Nanobody variants against a cupin domain-containing protein

Target, a cupin domain-containing protein from Micrococcales: MLQATTIILEHTSIPPEQVVEGSPTTGLAVLVEGTPEIGVWEHTPGVSTDIEVDELHVVLAGDATLEIEGHETLYLVPGAIVRLTTGMRTTWTVRETLRKLYVA

Starting nanobody (numbered sequentially, not by an antibody scheme): DVQLVESGGGLVQPGGSLRLSCAASGFTFSTYSMGWFRQAPGKEREFIGAISKSGGIPFYAVSEKGRFTISRDNSKNTLYLQMNSLRPEDTAVYYCAAARIRKPTLLYQFPGYWGQGTLVTVSS

Here is the predicted structure of the unmutated complex.
Amino acid sequence: MLQATTIILEHTSIPPEQVVEGSPTTGLAVLVEGTPEIGVWEHTPGVSTDIEVDELHVVLAGDATLEIEGHETLYLVPGAIVRLTTGMRTTWTVRETLRKLYVA
Amino acid sequence: DVQLVESGGGLVQPGGSLRLSCAASGFTFSTYSMGWFRQAPGKEREFIGAISKSGGIPFYAVSEKGRFTISRDNSKNTLYLQMNSLRPEDTAVYYCAAARIRKPTLLYQFPGYWGQGTLVTVSS
């Protein structure tokens, strides 16, 4: 049995081109391989950008703002559920380390 | 066993073009994000870019914008790097990498498998 909220993730630096502010890092653990893939992802405080793929996620911990080009800004706190689709251009403003469980 | 084998390297003059290939075996190619890195003599390995499992979502490091194109052919289990307008600073060993990850942008952080590399020399 694994605990998604407390599993320790090894963090690495985000590509510099994706960093807008600060020195955030991310960690990743794939819990279930396959289709769908299920895993845990974590982002430390800072601002980064990304290009998304299809995924559903639930926020397990943290405090962040998610901007999606062409959409209203989302506030991410524990319990928030978000569906992302392929090609979405996102900006993640993380104030308190954000941890999410994703299904992709 | 997983194998990634790069080919297509060689000597090219500045301003020239080169197409690298990476042949993959030992895993279900279409379930992996793929990408390219390079390492110039005396420098750290540098991320060039990556491409999604389906080949529809490429991501490029800013420094490579406009000159390089990453593509893949899942029917041939092969990843490609088309390099144009080559400069002496592009001289490096080029590596392909693969990881079973959902987003190609994560390949920079979480590479799984590496190829042996192919040397590209850009010199007059």
């Amino acid at each position: 049995m694994l605990q998604a909220t407390t599993i320790i993730l090894e963090h690495t630096s985000i590509p510099p081109e994706q960093v807008v502010e600060g020195s955030p890092t991310t960690g990743l653990a794939v819990l279930v391989e396959g289709t769908p893939e299920i895993g845990v992802w974590e982002h430390t405080p800072g601002v980064s950008t990304d290009i998304e793929v299809d995924e559903l996620h639930v926020v397990l911990a943290g405090d962040a703002t998610l901007e999606i080009e062409g959409h209203e800004t989302l506030y991410l706190v524990p319990g928030a559920i978000v569906r992302l689709t392929t090609g979405m251009r996102t900006t993640w403003t993380v104030r308190e380390t954000l941890r999410k469980l994703y299904v992709a | 066993d997983v194998q990634l084998v790069e080919s297509g390297g060689g000597l090219v003059q500045p301003g020239g073009s080169l197409r690298l290939s990476c042949a993959a075996s030992g895993f279900t190619f279409s379930t992996y994000s793929m990408g390219w890195f390079r390492q110039a003599p005396g420098k750290e390995r540098e991320f060039i870019g990556a491409i999604s499992k389906s080949g529809g979502i490429p991501f490029y490091a800013v420094s490579e914008k406009g000159r390089f194109t990453i593509s893949r052919d899942n029917s041939k289990n092969t990843l490609y790097l088309q390099m144009n307008s080559l400069r002496p600073e592009d001289t490096a060993v080029y590596y392909c990498a693969a990881a079973r990850i959902r987003k190609p942008t994560l390949l920079y952080q979480f590479p799984g498998y590496w190829g042996q590399g192919t040397l590209v020399t850009v010199s007059s």

All structures and binding effects here are computed predictions that experiments would have to confirm.

Step 1. The starting design receives p.Arg102Tyr + p.Gln109Tyr, both in CDR3. Binder Arg102 rests against target Val53, Tyr102 and Ala104, forms a salt bridge with target Glu55 and lies near the like charge of target Lys100. Binder Gln109 hydrogen-bonds to target Thr12, Ser13 and Thr26 and touches Ile14. The variant ranks lower and is dropped. It has no reliable pose, so lost polar contacts and added bulk are only possible explanations.

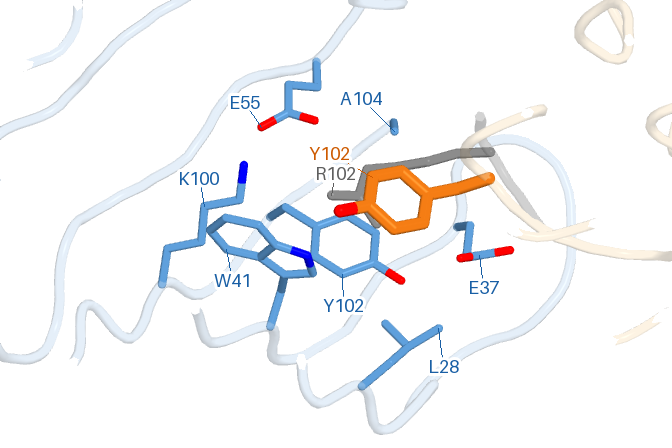
Binder p.Arg102Tyr near target Glu55, Lys100 and Tyr102, with the old side chain gray, the new one orange and target residues blue. These views use one predicted model apiece and draw its polar contacts as dashes; a bond that most other predictions lack is treated as absent in the text.

Step 2. The mutation p.Phe110Trp enlarges a CDR3 ring that lies against target Gly27 and Leu28. The result is expected to be a weaker binder, and the starting design remains the current lead. The variant cannot be placed with confidence; the indole may be too large for this patch of strand.

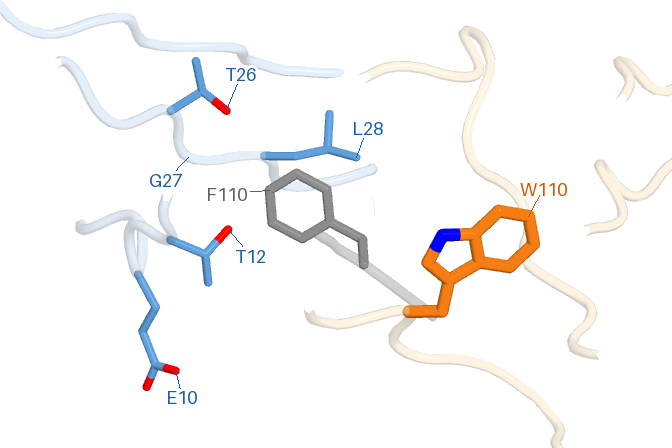
Binder p.Phe110Trp laid onto the earlier pose, near target Thr26, Gly27 and Leu28.

Step 3. With p.Arg102Ala, CDR3 gives up the long side chain that pairs with target Glu55 and approaches target Lys100. The modelled interface improves, making this the current lead. Ala102 forms a backbone hydrogen bond with target Glu37, and binder Leu106 now meets target Leu28. Binder Lys103 leaves target Val53 and nears target Lys100, while binder Tyr108 loses target Ile14. A small residue probably lets the loop settle in a way that outweighs the lost salt bridge.

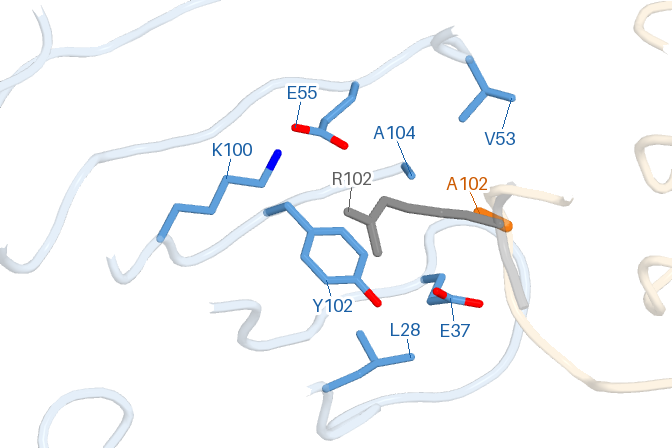
Binder p.Arg102Ala with target Glu37, Val53, Glu55 and Lys100.

Step 4. In CDR3, p.Arg100Leu replaces an arginine that both leans on target Glu33 and forms a salt bridge with it. The change is predicted to be damaging and is not kept. Leucine still touches Glu33; binder Lys53 gains a hydrogen bond to target Thr35, and binder Ile57 loses target Thr86. The likely cost is the charge pairing, which a hydrocarbon cannot supply.

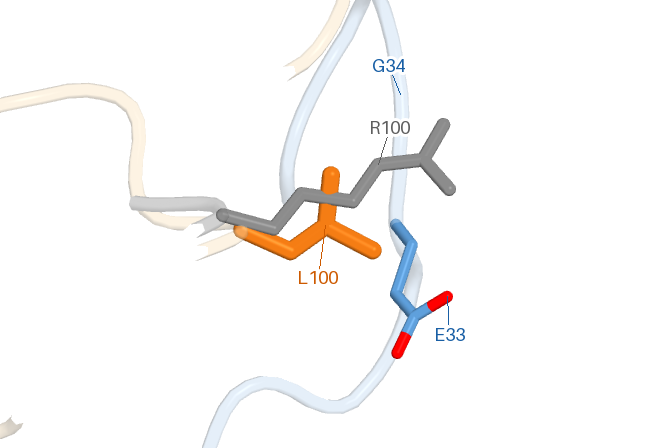
Binder p.Arg100Leu beside target Glu33 and Gly34.

Step 5. The mutation p.Pro58Ile alters a CDR2 residue with no persistent target contact. It is predicted to be tolerated, ranking about level, and the current lead stands. Isoleucine makes no lasting contact either, which may explain the indifference, although neighbouring Ile57 now reaches target Ile51.

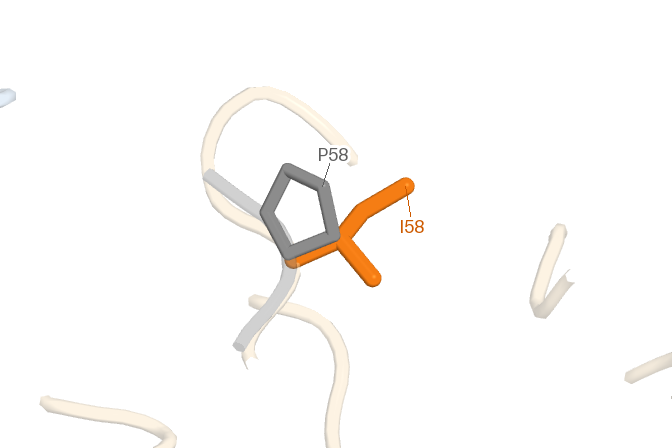
Binder p.Pro58Ile, with no target residue close enough to draw.

Step 6. The CDR2 pair p.Pro58Met + p.Phe59Asn changes that same proline and a ring that rests on target Gln18 and Ile51. The modelled interface deteriorates, and both are discarded. Met58 does not engage the target and Asn59 only grazes Gln18, though binder Lys103 and Phe110 pick up target Val53 and Thr26, respectively. Lost aromatic packing is a plausible cause, but the two mutations are not separated here.

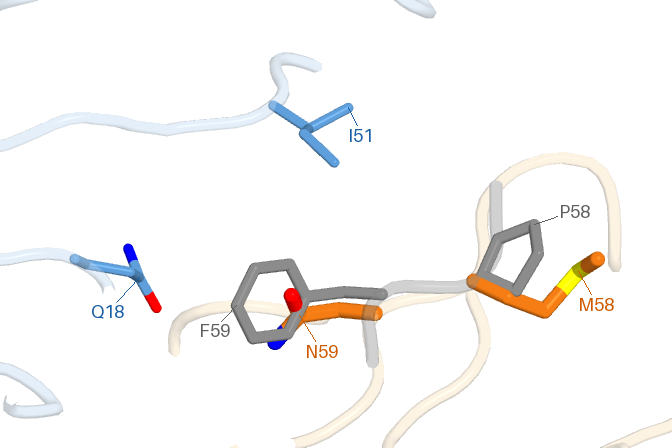
Binder p.Pro58Met + p.Phe59Asn with target Gln18 and Ile51.

Step 7. Next, p.Pro58Thr + p.Tyr108Glu replaces the non-contacting proline and a CDR3 tyrosine lying against target Pro15. The variant ranks higher and becomes the current lead. Thr58 has no stable contact, while Glu108 keeps Pro15 but sits near the like charge of target Glu17. Binder Phe110 gains target Thr26, and framework Val62 loses target Glu17. These contacts do not readily explain the gain, and neither mutation can be credited alone.

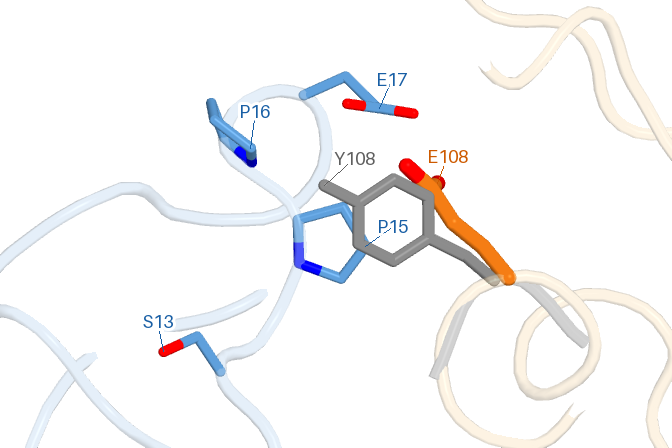
Binder p.Tyr108Glu near target Pro15, Pro16 and Glu17.

Step 8. The mutation p.Ile101Asp puts a carboxylate where a CDR3 isoleucine contacts target Leu28. This is expected to be a much weaker binder and is set aside. No dependable pose emerges. Moving a charge out of water and against a leucine is probably costly.

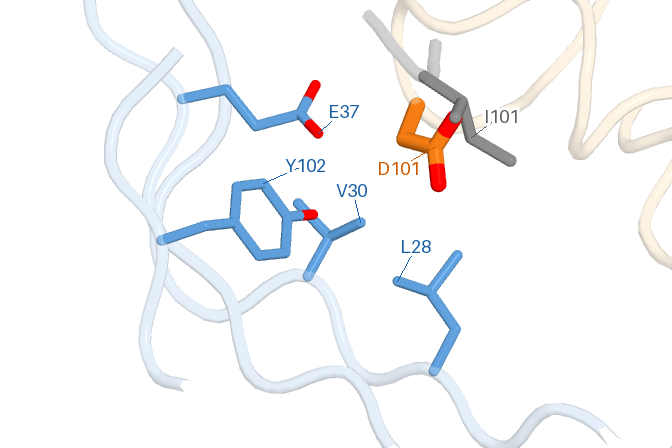
Binder p.Ile101Asp laid onto the earlier pose, near target Leu28, Val30 and Glu37.

Step 9. In CDR2, p.Gly56Asp adds a side chain where glycine has no regular target partner. It is predicted to be advantageous and joins the current lead. Asp56 only brushes target Thr86, too little to explain the result; an effect on loop shape or local charge is possible.

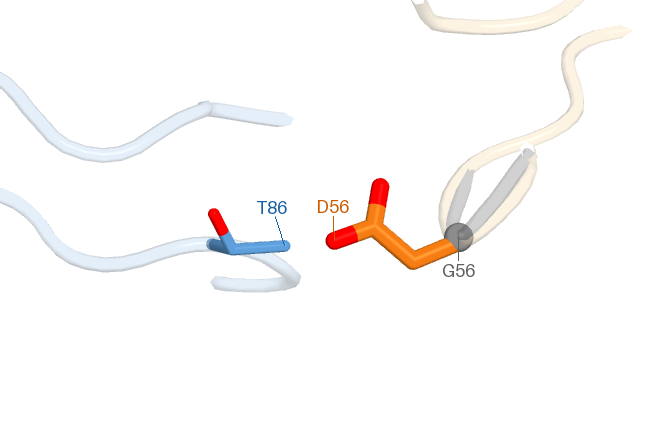
Binder p.Gly56Asp beside target Thr86.

Step 10. The mutation p.Gln109Thr shortens a residue that hydrogen-bonds to the backbone of target Thr12 and Ser13 and to the Thr12 side chain, while touching target Ile14 and Pro15. The modelled interface deteriorates sharply, so glutamine stays. Thr109 contacts Thr12 without those bonds; binder Phe110 also meets Thr12, and binder Leu106 loses target Leu28. Threonine is polar but apparently lacks the reach and the amide group this target loop needs.

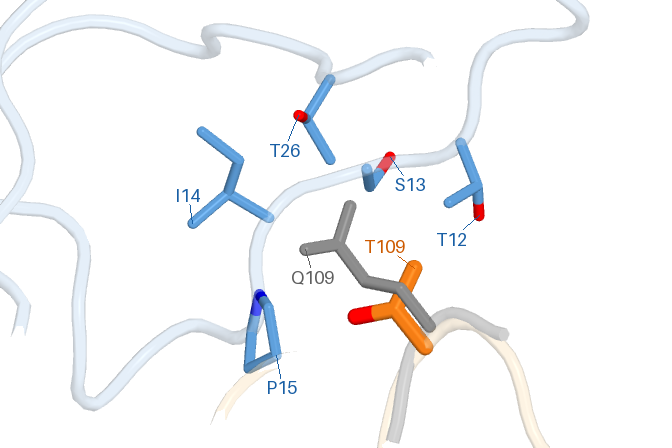
Binder p.Gln109Thr with target Thr12, Ser13, Ile14 and Pro15.

Step 11. In p.Phe59Asn + p.Glu108Pro, the outgoing residues touch target Gln18 and Pro15, respectively. The pair ranks far lower and is dropped. Its binding geometry is uncertain. Asparagine removes aromatic surface and proline may distort the CDR3 backbone, so either or both could be responsible.

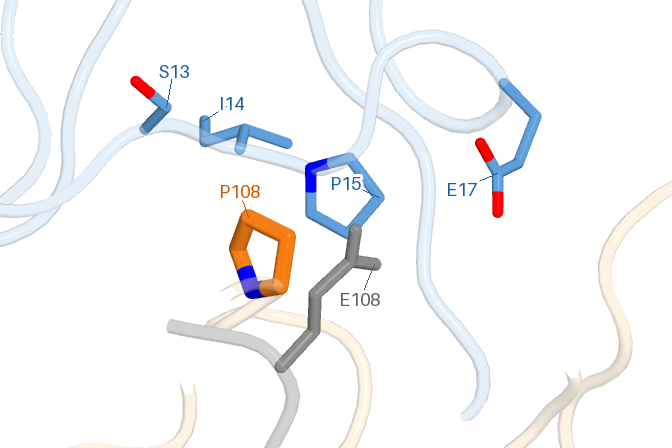
Binder p.Glu108Pro near target Ile14, Pro15 and Glu17.

Step 12. The combination p.Ala102Tyr + p.Gln109Ser changes the alanine bonded through backbone to target Glu37 and the glutamine bonded to target Thr12 and Ser13. It is predicted to be severely damaging, leaving the current lead in place. Without a trustworthy pose, crowding by tyrosine and the short reach of serine remain conjectures.

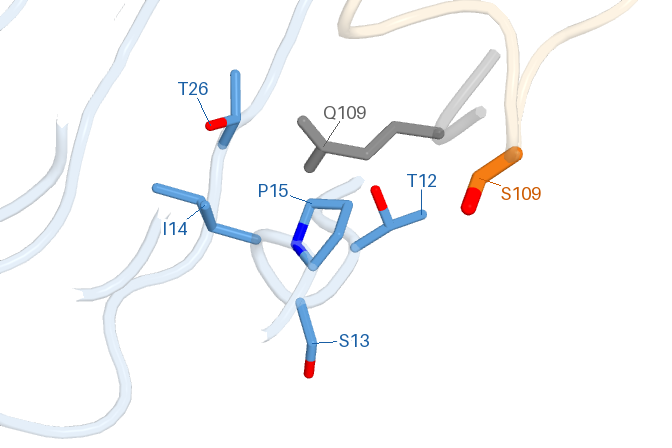
Binder p.Gln109Ser laid onto the earlier pose, near target Thr12, Ser13 and Thr26.

Step 13. With p.Asp56His, an imidazole replaces the CDR2 carboxylate that lightly touches target Thr86. The variant ranks lower, and aspartate is retained. His56 has no consistent contact. Since aspartate outranks both glycine and histidine, negative charge may help here, though no charged partner is evident.

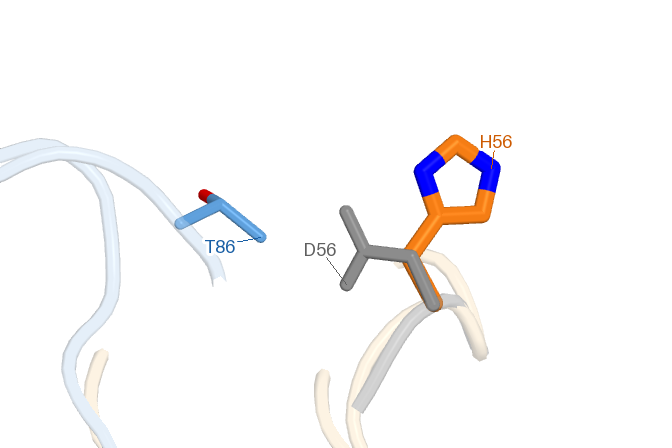
Binder p.Asp56His beside target Thr86.

Step 14. The mutation p.Phe59Leu swaps the ring against target Gln18 for a smaller aliphatic group. The design is expected to be a weaker binder and is not carried forward. Leu59 holds no steady contact, suggesting that hydrophobicity alone is insufficient and that the ring's reach or flat face matters.

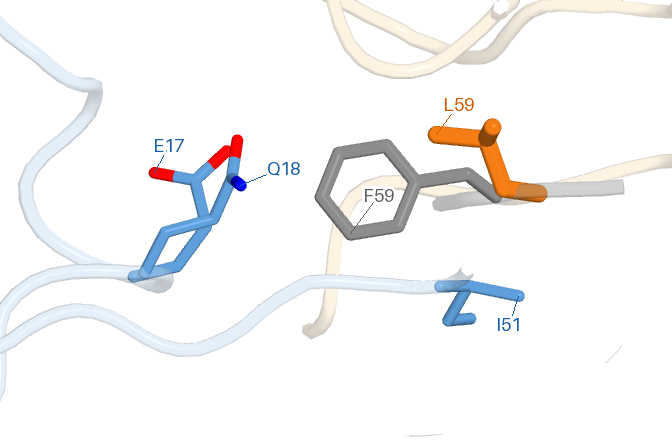
Binder p.Phe59Leu with target Glu17, Gln18 and Ile51.

Step 15. In CDR3, p.Phe110Asn replaces the ring spanning target Thr26, Gly27 and Leu28. The modelled interface deteriorates greatly, and phenylalanine stays. Asn110 scarcely reaches Leu28, while binder Gln109 rests on target Thr12 but loses its bond to that residue's backbone. The ring likely covers the surface left open by Gly27 and helps position the neighbouring glutamine.

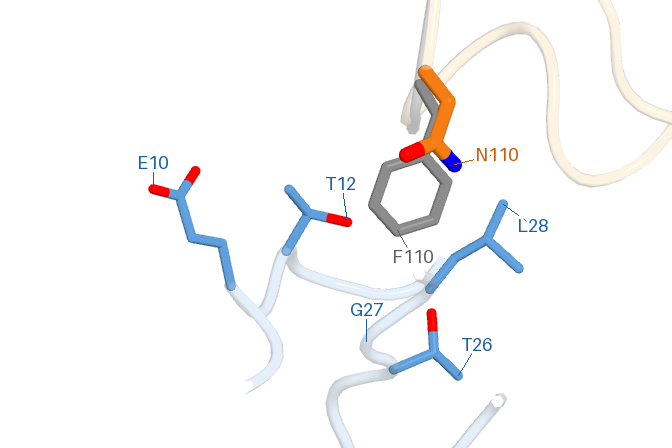
Binder p.Phe110Asn near target Thr12, Thr26, Gly27 and Leu28.

Step 16. The pair p.Phe59Met + p.Phe110Arg exchanges two rings, one on target Gln18 and one on target Thr26 to Leu28, for flexible chains. It ranks far lower and is discarded. Met59 finds no stable partner. Arg110 hydrogen-bonds to the backbone of target Glu10 and Thr26 and touches Thr12 and Leu28, but binder Gln109 loses its bonds to Thr12 and binder Leu106 leaves Leu28. The new bonds apparently cannot offset these combined losses.

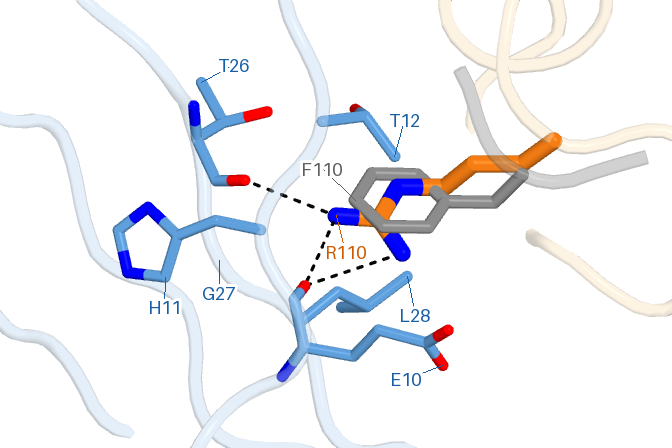
Binder p.Phe110Arg with target Glu10, Thr12, Thr26 and Leu28.

Step 17. In p.Ile101Val + p.Ala102Val, the outgoing isoleucine skims target Leu28, Val30 and Glu37, and the alanine has its backbone bond with Glu37. The pair is predicted to be strongly damaging and is not adopted. Val101 sits against Leu28, while Val102 touches Glu37 without the hydrogen bond. Branching at binder position 102 may displace the backbone, although the shorter residue at 101 could contribute.

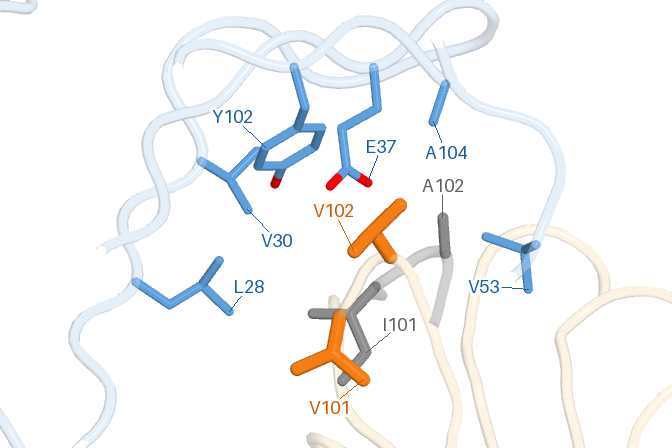
Binder p.Ile101Val + p.Ala102Val near target Leu28, Val30 and Glu37.

Step 18. The mutations p.Lys103Phe + p.Glu108Trp make two charged CDR3 residues aromatic. Binder Lys103 forms salt bridges with target Asp50 and Glu52 near target Lys100, and binder Glu108 lies on target Pro15 near Glu17. The variant is expected to be a far weaker binder, and the current lead holds. No convincing pose is obtained. Losing both salt bridges is a likely factor, but the tryptophan's effect is not isolated.

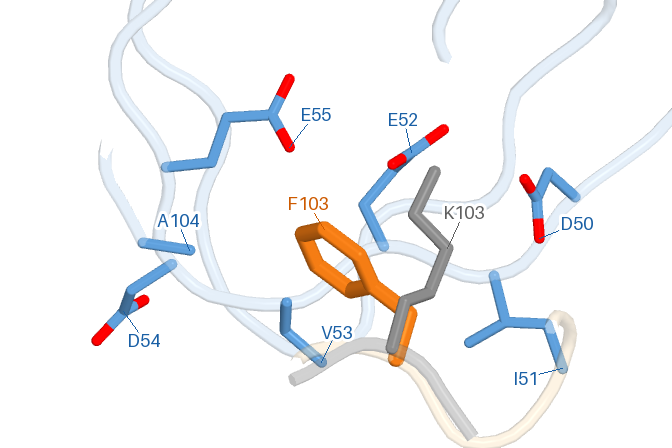
Binder p.Lys103Phe laid onto the earlier pose, near target Asp50, Glu52 and Val53.

The best design overall carries p.Gly56Asp + p.Pro58Thr + p.Arg102Ala + p.Tyr108Glu. It ranks far higher than the start, and its interface is predicted with confidence.

Final sequence: DVQLVESGGGLVQPGGSLRLSCAASGFTFSTYSMGWFRQAPGKEREFIGAISKSGDITFYAVSEKGRFTISRDNSKNTLYLQMNSLRPEDTAVYYCAAARIAKPTLLEQFPGYWGQGTLVTVSS

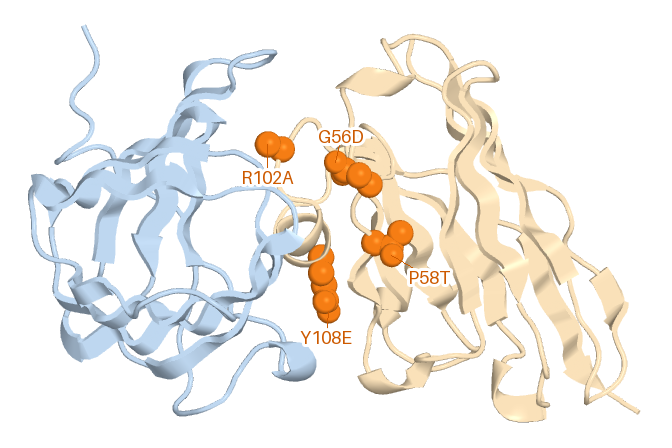
The whole final complex, with the target pale blue, the binder pale orange and side chains that differ from the start as orange spheres.

Against this target, the predictions favor an interface carried mainly by CDR3. Single mutations support a long amide at binder Gln109 for the target's Thr12 and Ser13, a phenyl ring at Phe110 over target Thr26 to Leu28, and a nonpolar residue at Ile101 near target Leu28. They also favor a small alanine at binder position 102, with its backbone bond to target Glu37. Positive side chains suit the acidic target loops: binder Arg100 pairs with Glu33, and binder Lys103 with Asp50 and Glu52, although that lysine is never changed alone. In CDR2, the predictions prefer Phe59 against target Gln18 and aspartate at position 56. Binder Thr58 and Glu108 are supported only as a pair.

The models argue against shortening binder Gln109, placing an acid at 101, removing the charge at 100, or replacing either phenylalanine, even with a larger ring at 110. Side chains larger than alanine at 102 also look unfavorable, though only arginine is compared in isolation.